# Editing a nanobody against sigma-70 region 2

Our target was sigma-70 region 2 from Eubacteriales: MNNRKLNKMMLDLKFGENVLADIYSETRKVVYAFVLTYVQRKEDAEDVMQETYIRVQSGIAGYNEGNALAWILQIAKNLAINLRYKAKREVAVDYSENEALFGSYGLSEDSVATKALLTKLDRDRSRIVVLHLLAGYKFREISTMLDIPQSTVRWMYGEALKTLKDALEKEEQI

We started from this nanobody: QVQLQESGGGLVQAGGSLRLSCAASGNIFSLALMGWYRQAPGKEREFVAAILSDGTTFYADSVKGRFTISRDNAKNTVYLQMNSLKPEDTAVYYCASILFGYWGQGTQVTVSS

Here is the predicted structure of the unmutated complex.
Amino acid sequence: MNNRKLNKMMLDLKFGENVLADIYSETRKVVYAFVLTYVQRKEDAEDVMQETYIRVQSGIAGYNEGNALAWILQIAKNLAINLRYKAKREVAVDYSENEALFGSYGLSEDSVATKALLTKLDRDRSRIVVLHLLAGYKFREISTMLDIPQSTVRWMYGEALKTLKDALEKEEQI
Amino acid sequence: QVQLQESGGGLVQAGGSLRLSCAASGNIFSLALMGWYRQAPGKEREFVAAILSDGTTFYADSVKGRFTISRDNAKNTVYLQMNSLKPEDTAVYYCASILFGYWGQGTQVTVSS
Repeated sequence: MNNRKLNKMMLDLKFGENVLADIYSETRKVVYAFVLTYVQRKEDAEDVMQETYIRVQSGIAGYNEGNALAWILQIAKNLAINLRYKAKREVAVDYSENEALFGSYGLSEDSVATKALLTKLDRDRSRIVVLHLLAGYKFREISTMLDIPQSTVRWMYGEALKTLKDALEKEEQI
Repeated sequence: QVQLQESGGGLVQAGGSLRLSCAASGNIFSLALMGWYRQAPGKEREFVAAILSDGTTFYADSVKGRFTISRDNAKNTVYLQMNSLKPEDTAVYYCASILFGYWGQGTQVTVSS
């Protein structure tokens, strides 16, 4: 959305300014929402979040001006995939309940729209919404990132919007 | 943290128009899904309109064709243009940052016969 501010912070970090906390504050809710489309346990999401910003700091020399949020999300994606792969190798109890996880990181657990985005959509539809609306990726870019044909990305986004519209009409918290 | 401040409410005769504004501040990603809800006395809150960061809009059936939601990203402001107002539109109107659960204090719209 406002990539200019975030890009400036990333460049400030690259050139030695102590601004990691500001970058975290600007991006944490989007990054957390994205991480939740890959992992379901609160503890796993917290681990991915923590390691993401460690890697932002340690890898900042490799950052070139561009889409700063996309760069951070790629780090988070890679960490989430590695964590999910490790959990799959270990015999783990299936944790299918997601509602408490969404409330713990600052997304509103009373928001029906947030719940619909992250729990009523399949994971690909949730990722497409996060990547397009929050991260600003075009459908062609999302197609490449997720290995889903572009026409399917467009269709899935359209279906996700129908789900979102229904959730908006059911929002009751004031 | 998101702060939302509504303005533009008031008293208007049926058939008239009002434009509501919602000045928003805070985390830029929290403003990706903005909307308006309304609540009349003794009634449940109902959805009015929403606007996404990509420009997509949604409207409740009861306001389609009469209300227009828009946004000015340079000012972080969301607008609700309300035309052809009816007494049934009388309510407190709330601006919302919907995914993050932030709500404004509300602005009263009263439409008289």

The site was largely helical. The nanobody's CDR1 loop lay near the target's Glu26 and Val30, CDR2 reached from His132 to Leu168, and CDR3 met Lys29 and the stretch around Ser111, while the framework covered the target's tail.

All structures and binding changes here were computed by a model that predicts and rates each interface, and none was measured. Each round edited the template, meaning the best nanobody so far. Numbering runs sequentially along each chain, without an antibody scheme.

## Round 1: F58I

We began in CDR2, where Phe58 rested against the target's Leu161, Lys165 and Leu168. With isoleucine there, the nanobody was predicted to bind more weakly. Ile58 kept Lys165 and picked up Leu164 but lost both original leucines, so it probably covered this greasy patch less well than the ring had.

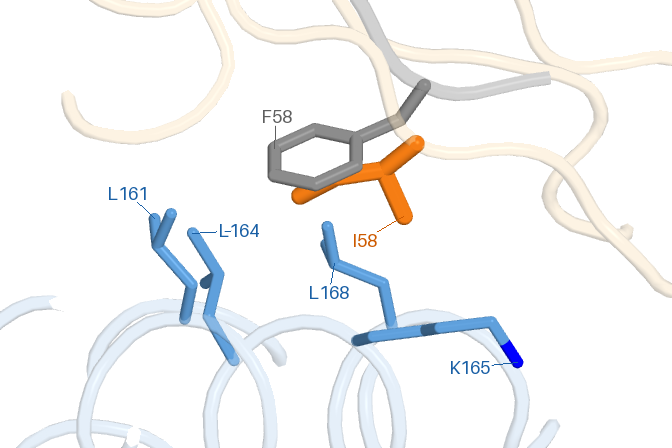
F58I near the target's Leu161, Leu164, Lys165 and Leu168, with the old side chain gray, the new one orange and target residues blue. Here and below, any dashes link polar atoms that lie close in one sampled model; only those that persist from model to model count as bonds in the text.

## Round 2: L52F

Also in CDR2, Leu52 touched the target's Leu133. Phenylalanine greatly reduced predicted binding. The ring added the target's Leu161 and Leu164, but the nanobody's Leu33 lost Leu164 and its Trp103 lost Ile174. The extra bulk may have displaced neighbors that already fitted.

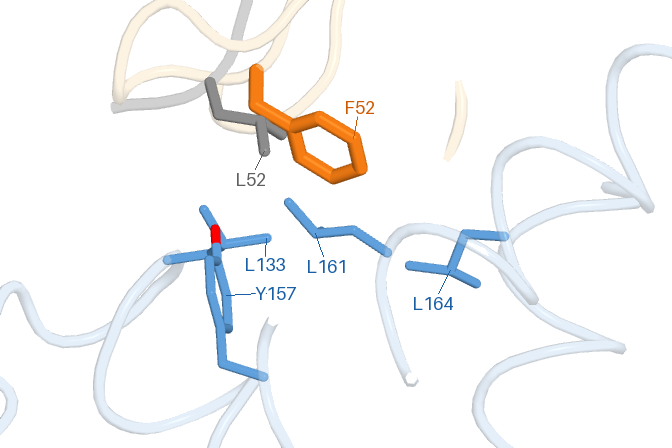
L52F with the target's Leu133, Tyr157, Leu161 and Leu164.

## Round 3: L31I

Leu31, in CDR1, had no steady contact with the target. Swapping it for isoleucine left predicted binding essentially unchanged. Ile31 found no partner either, as we might expect outside the core of an interface.

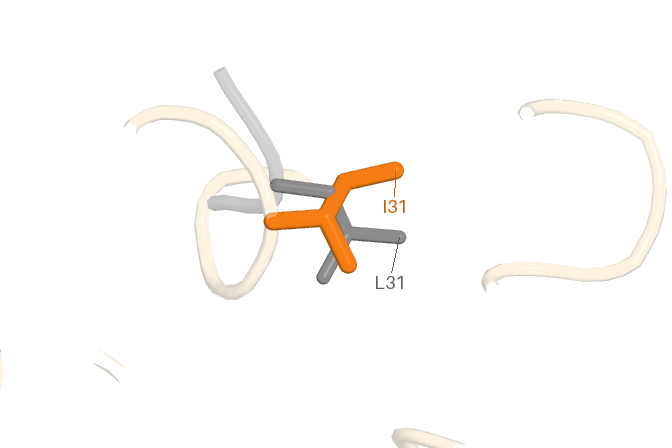
L31I, with no target residue near enough to draw.

## Round 4: L33Y

Further along CDR1, Leu33 leaned on the target's Leu164. The predicted effect of tyrosine was strongly negative. The model could not place this variant reliably, leaving no contacts to interpret, but a large ring with a hydroxyl plausibly suited this nonpolar spot poorly.

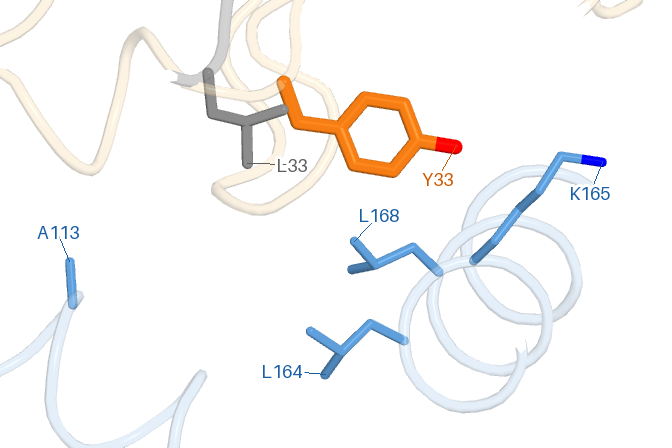
L33Y with the target's Ala113, Leu164, Lys165 and Leu168.

## Round 5: F58W

Next, tryptophan replaced Phe58 over the target's Leu161, Lys165 and Leu168. It came out about level in the prediction, and the template stayed. Trp58 kept those partners and added Leu164, while the nanobody's Asp54 and Ile98 lost hydrogen bonds to His132 and Ser111. Gains and losses may have canceled.

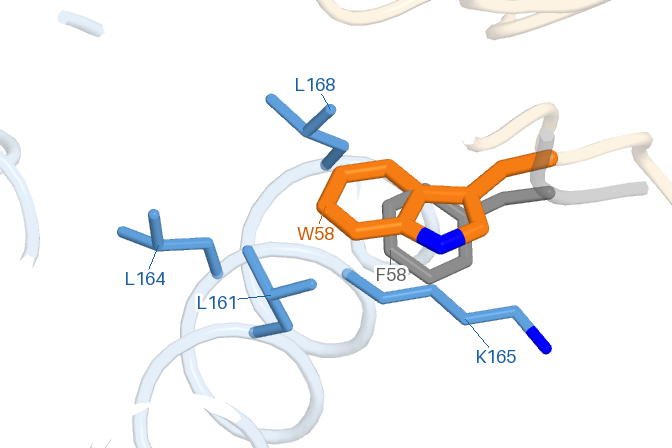
F58W with the target's Leu161, Leu164, Lys165 and Leu168.

## Round 6: N27T

In CDR1, Asn27 formed a hydrogen bond to the backbone of the target's Glu26. The threonine variant came out behind in the prediction. Thr27 held no lasting contact, probably being too short to replace the amide, although the nanobody's Phe29 newly touched the target's Tyr105.

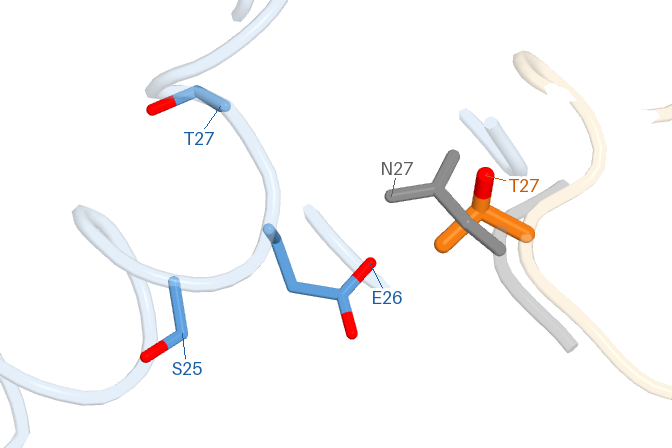
N27T with the target's Ser25, Glu26 and Thr27.

## Round 7: F58S

Here serine took the place of Phe58, the ring against the target's Leu161, Lys165 and Leu168. Predicted binding fell sharply, and the modeled arrangement was uncertain. A small polar side chain would presumably leave those leucines uncovered.

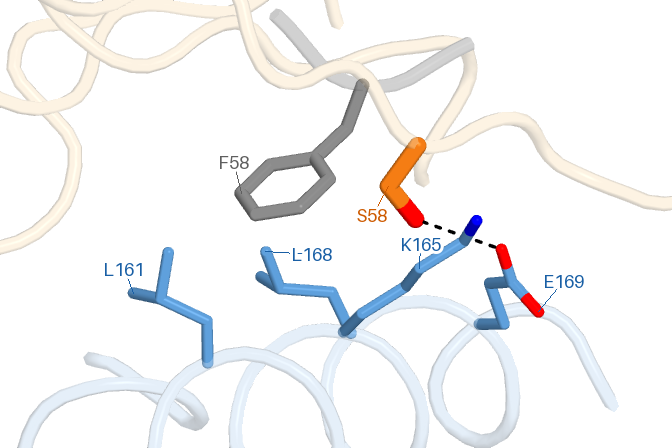
F58S with the target's Leu161, Lys165, Leu168 and Glu169.

## Round 8: Y102H

Over in CDR3, Tyr102 made a hydrogen bond with the target's Lys29. Histidine made no real difference to predicted binding. His102 had no steady partner, and the nanobody's Leu33 gained the target's Leu168. The lost bond was apparently dispensable.

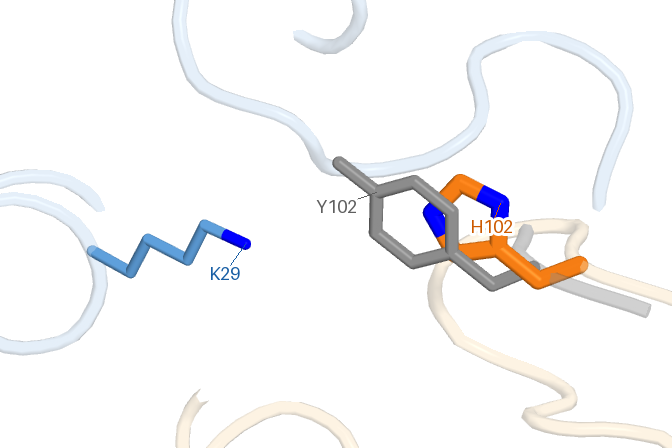
Y102H with the target's Lys29.

## Round 9: I28V

Ile28, in CDR1, touched the target's Met1. With valine, predicted binding was about the same. Val28 touched the target's Asn2 instead, suggesting that this chain end did not demand a precise fit.

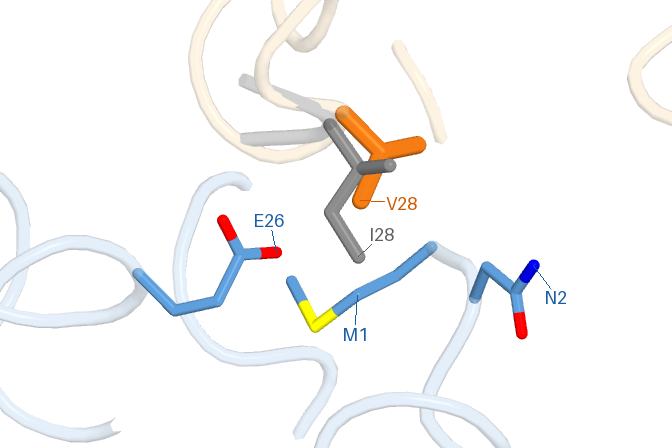
I28V with the target's Met1, Asn2 and Glu26.

## Round 10: F58Y

This edit added just a hydroxyl to Phe58, which lay on the target's Leu161, Lys165 and Leu168. The variant was predicted to bind far more weakly, with no trustworthy placement. Since the larger tryptophan was tolerated, size alone was an unlikely cause. Perhaps the hydroxyl ended up buried without a partner.

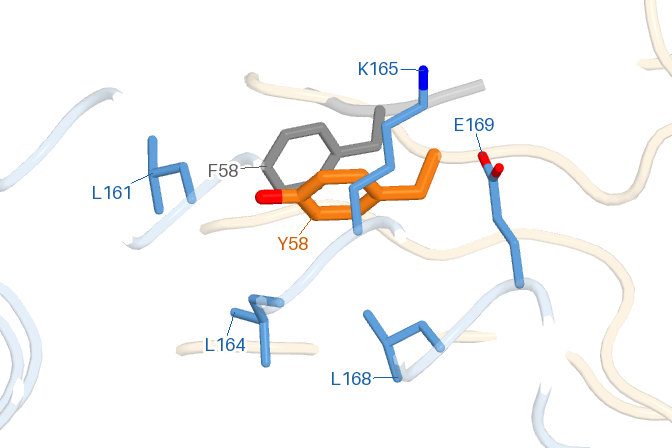
F58Y with the target's Leu161, Leu164, Lys165, Leu168 and Glu169.

## Round 11: D54I

Asp54, in CDR2, sat against the target's His132 and made hydrogen bonds to it and to Tyr157. Isoleucine had a large negative predicted effect, and the model settled on no convincing complex. A hydrocarbon side chain cannot accept hydrogen bonds, which likely explained the loss.

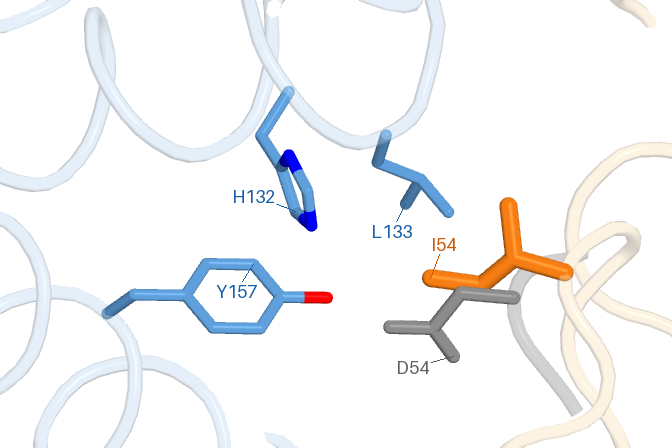
D54I with the target's His132, Leu133 and Tyr157.

## Round 12: F58G

Glycine removed the side chain of Phe58 from the target's Leu161, Lys165 and Leu168 altogether. This variant came out far behind in the prediction, and its position on the target was unclear. It presumably left a gap, and may also have loosened the nanobody's backbone.

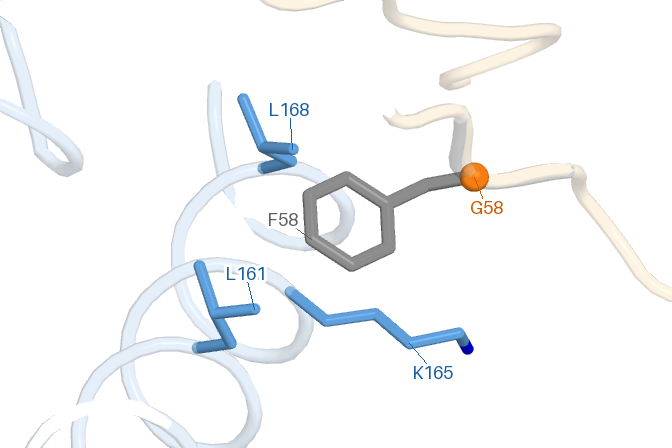
F58G laid onto the template's pose, with the target's Leu161, Lys165 and Leu168.

## Round 13: F58H

Histidine offered a different ring where Phe58 met the target's Leu161, Lys165 and Leu168. Predicted binding was much reduced, again without a dependable structure. Taken together, the edits here suggested that the patch needed a large, mostly nonpolar face, and histidine is smaller and more polar than phenylalanine.

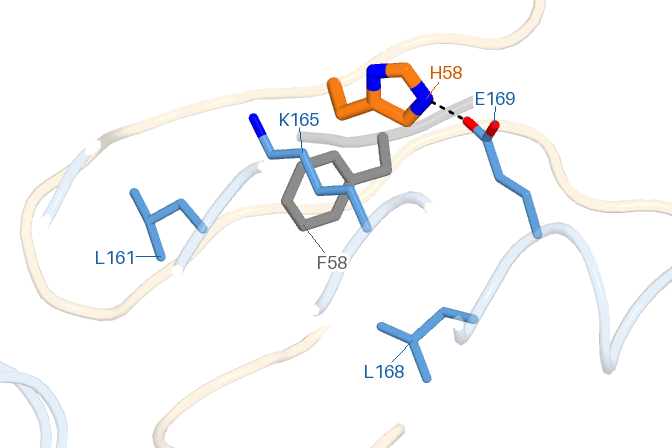
F58H with the target's Leu161, Lys165, Leu168 and Glu169.

## Round 14: F100D

In CDR3, Phe100 lay against the target's Lys29 and Leu107. With aspartate, the nanobody was predicted to bind more tightly, and this variant became the template. Asp100 formed a salt bridge with Lys29. Meanwhile, the nanobody's Phe29 took up contact with Lys29 and Leu107, and its Ile28 reached the target's Leu69. A well-placed charge probably helped, with a neighboring ring taking over the packing.

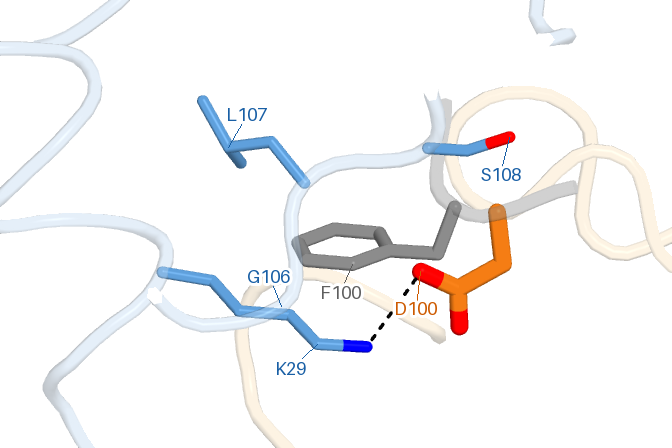
F100D with the target's Lys29, Gly106, Leu107 and Ser108.

## Round 15: S53F

Back in CDR2, Ser53 made a hydrogen bond to the backbone of the target's Leu133. The predicted effect of phenylalanine was negative, so the F100D template stayed. Phe53 gave up that bond and touched the target's Met1, which seemed a poor exchange for a specific polar anchor.

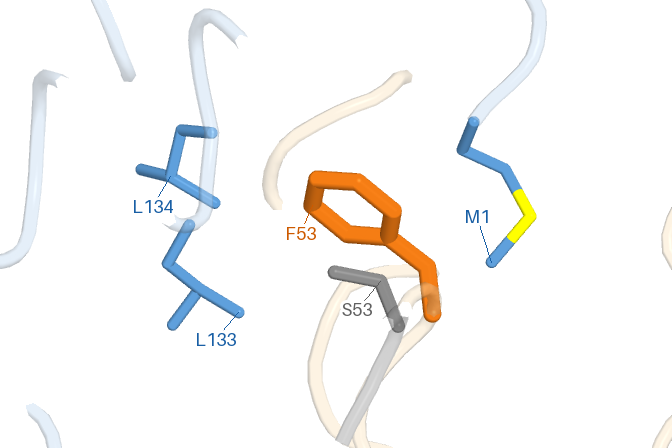
S53F with the target's Met1, Leu133 and Leu134.

## Round 16: I98L

Ile98, in CDR3, touched the target's Leu168 and made a hydrogen bond to Ser111 through its own backbone. Leucine improved predicted binding, and it joined F100D in the template. Leu98 kept both interactions, while the nanobody's Thr56 newly met the target's Leu161. Moving the side chain's branch point may have eased the fit, but the contacts did not clearly explain the gain.

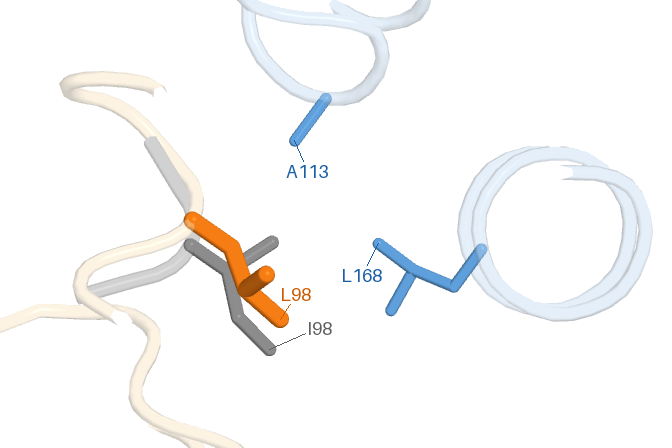
I98L with the target's Ala113 and Leu168.

## Round 17: L31V

In this template, CDR1's Leu31 only grazed the target's Met1. Predicted binding held roughly steady with valine, and the edit was not kept. Val31 had no stable contact, again suggesting a peripheral position.

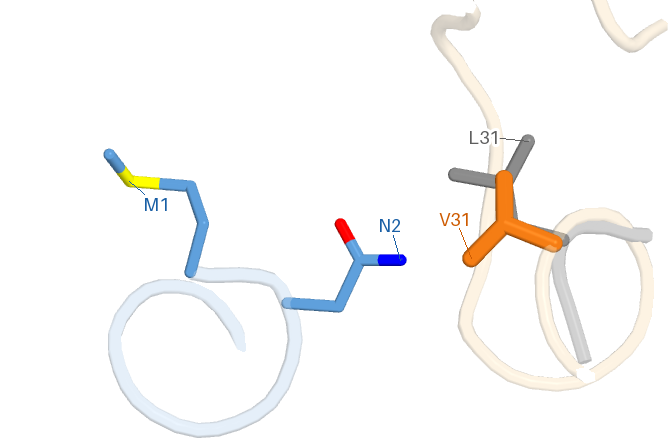
L31V with the target's Met1 and Asn2.

## Round 18: D100E

Asp100 held its salt bridge with the target's Lys29, plus a hydrogen bond from its own backbone to Ser108. Lengthening it to glutamate reduced predicted binding. Glu100 lost both and merely brushed the target's Gly106 and Ser108, and the nanobody's Phe29 left Leu107. The charge was the same, so the extra carbon probably spoiled the geometry.

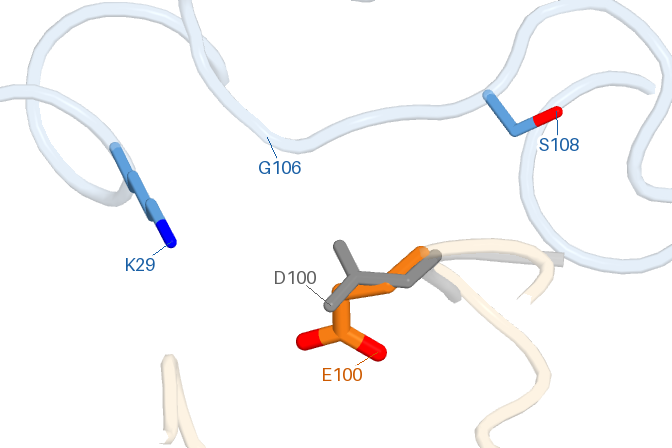
D100E with the target's Lys29, Gly106 and Ser108.

## The resulting nanobody

The best design carried I98L+F100D. It was predicted to bind far more tightly than the starting nanobody, with a confidently modeled interface.

Its sequence was: QVQLQESGGGLVQAGGSLRLSCAASGNIFSLALMGWYRQAPGKEREFVAAILSDGTTFYADSVKGRFTISRDNAKNTVYLQMNSLKPEDTAVYYCASLLDGYWGQGTQVTVSS

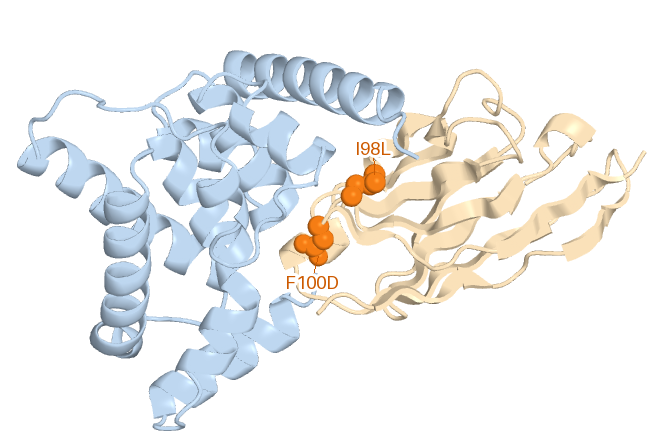
The final complex, with the target pale blue, the nanobody pale orange and the side chains changed by I98L+F100D as orange spheres.

## What this target wants

The predictions favored nonpolar cover for the target's Leu161, Leu164 and Leu168. On the nanobody, that meant phenylalanine or tryptophan at 58, leucine at 33, and leucine over isoleucine at 98. Leu52 was preferred against the target's Leu133.

Beside that patch, they favored short polar side chains on the nanobody: Ser53 for the backbone of the target's Leu133, Asp54 for His132 and Tyr157, and Asp100 for Lys29. Asparagine was preferred to threonine at 27, beside the target's Glu26. Nanobody positions 28, 31 and 102 tolerated the modest changes tried.

The predictions argued against bulky rings at 33, 52 and 53, isoleucine at 54, glutamate at 100, and smaller or more polar replacements at 58, tyrosine included. Throughout, they favored side chains whose length and polarity matched their partners, and extra contacts alone did not bring tighter predicted binding.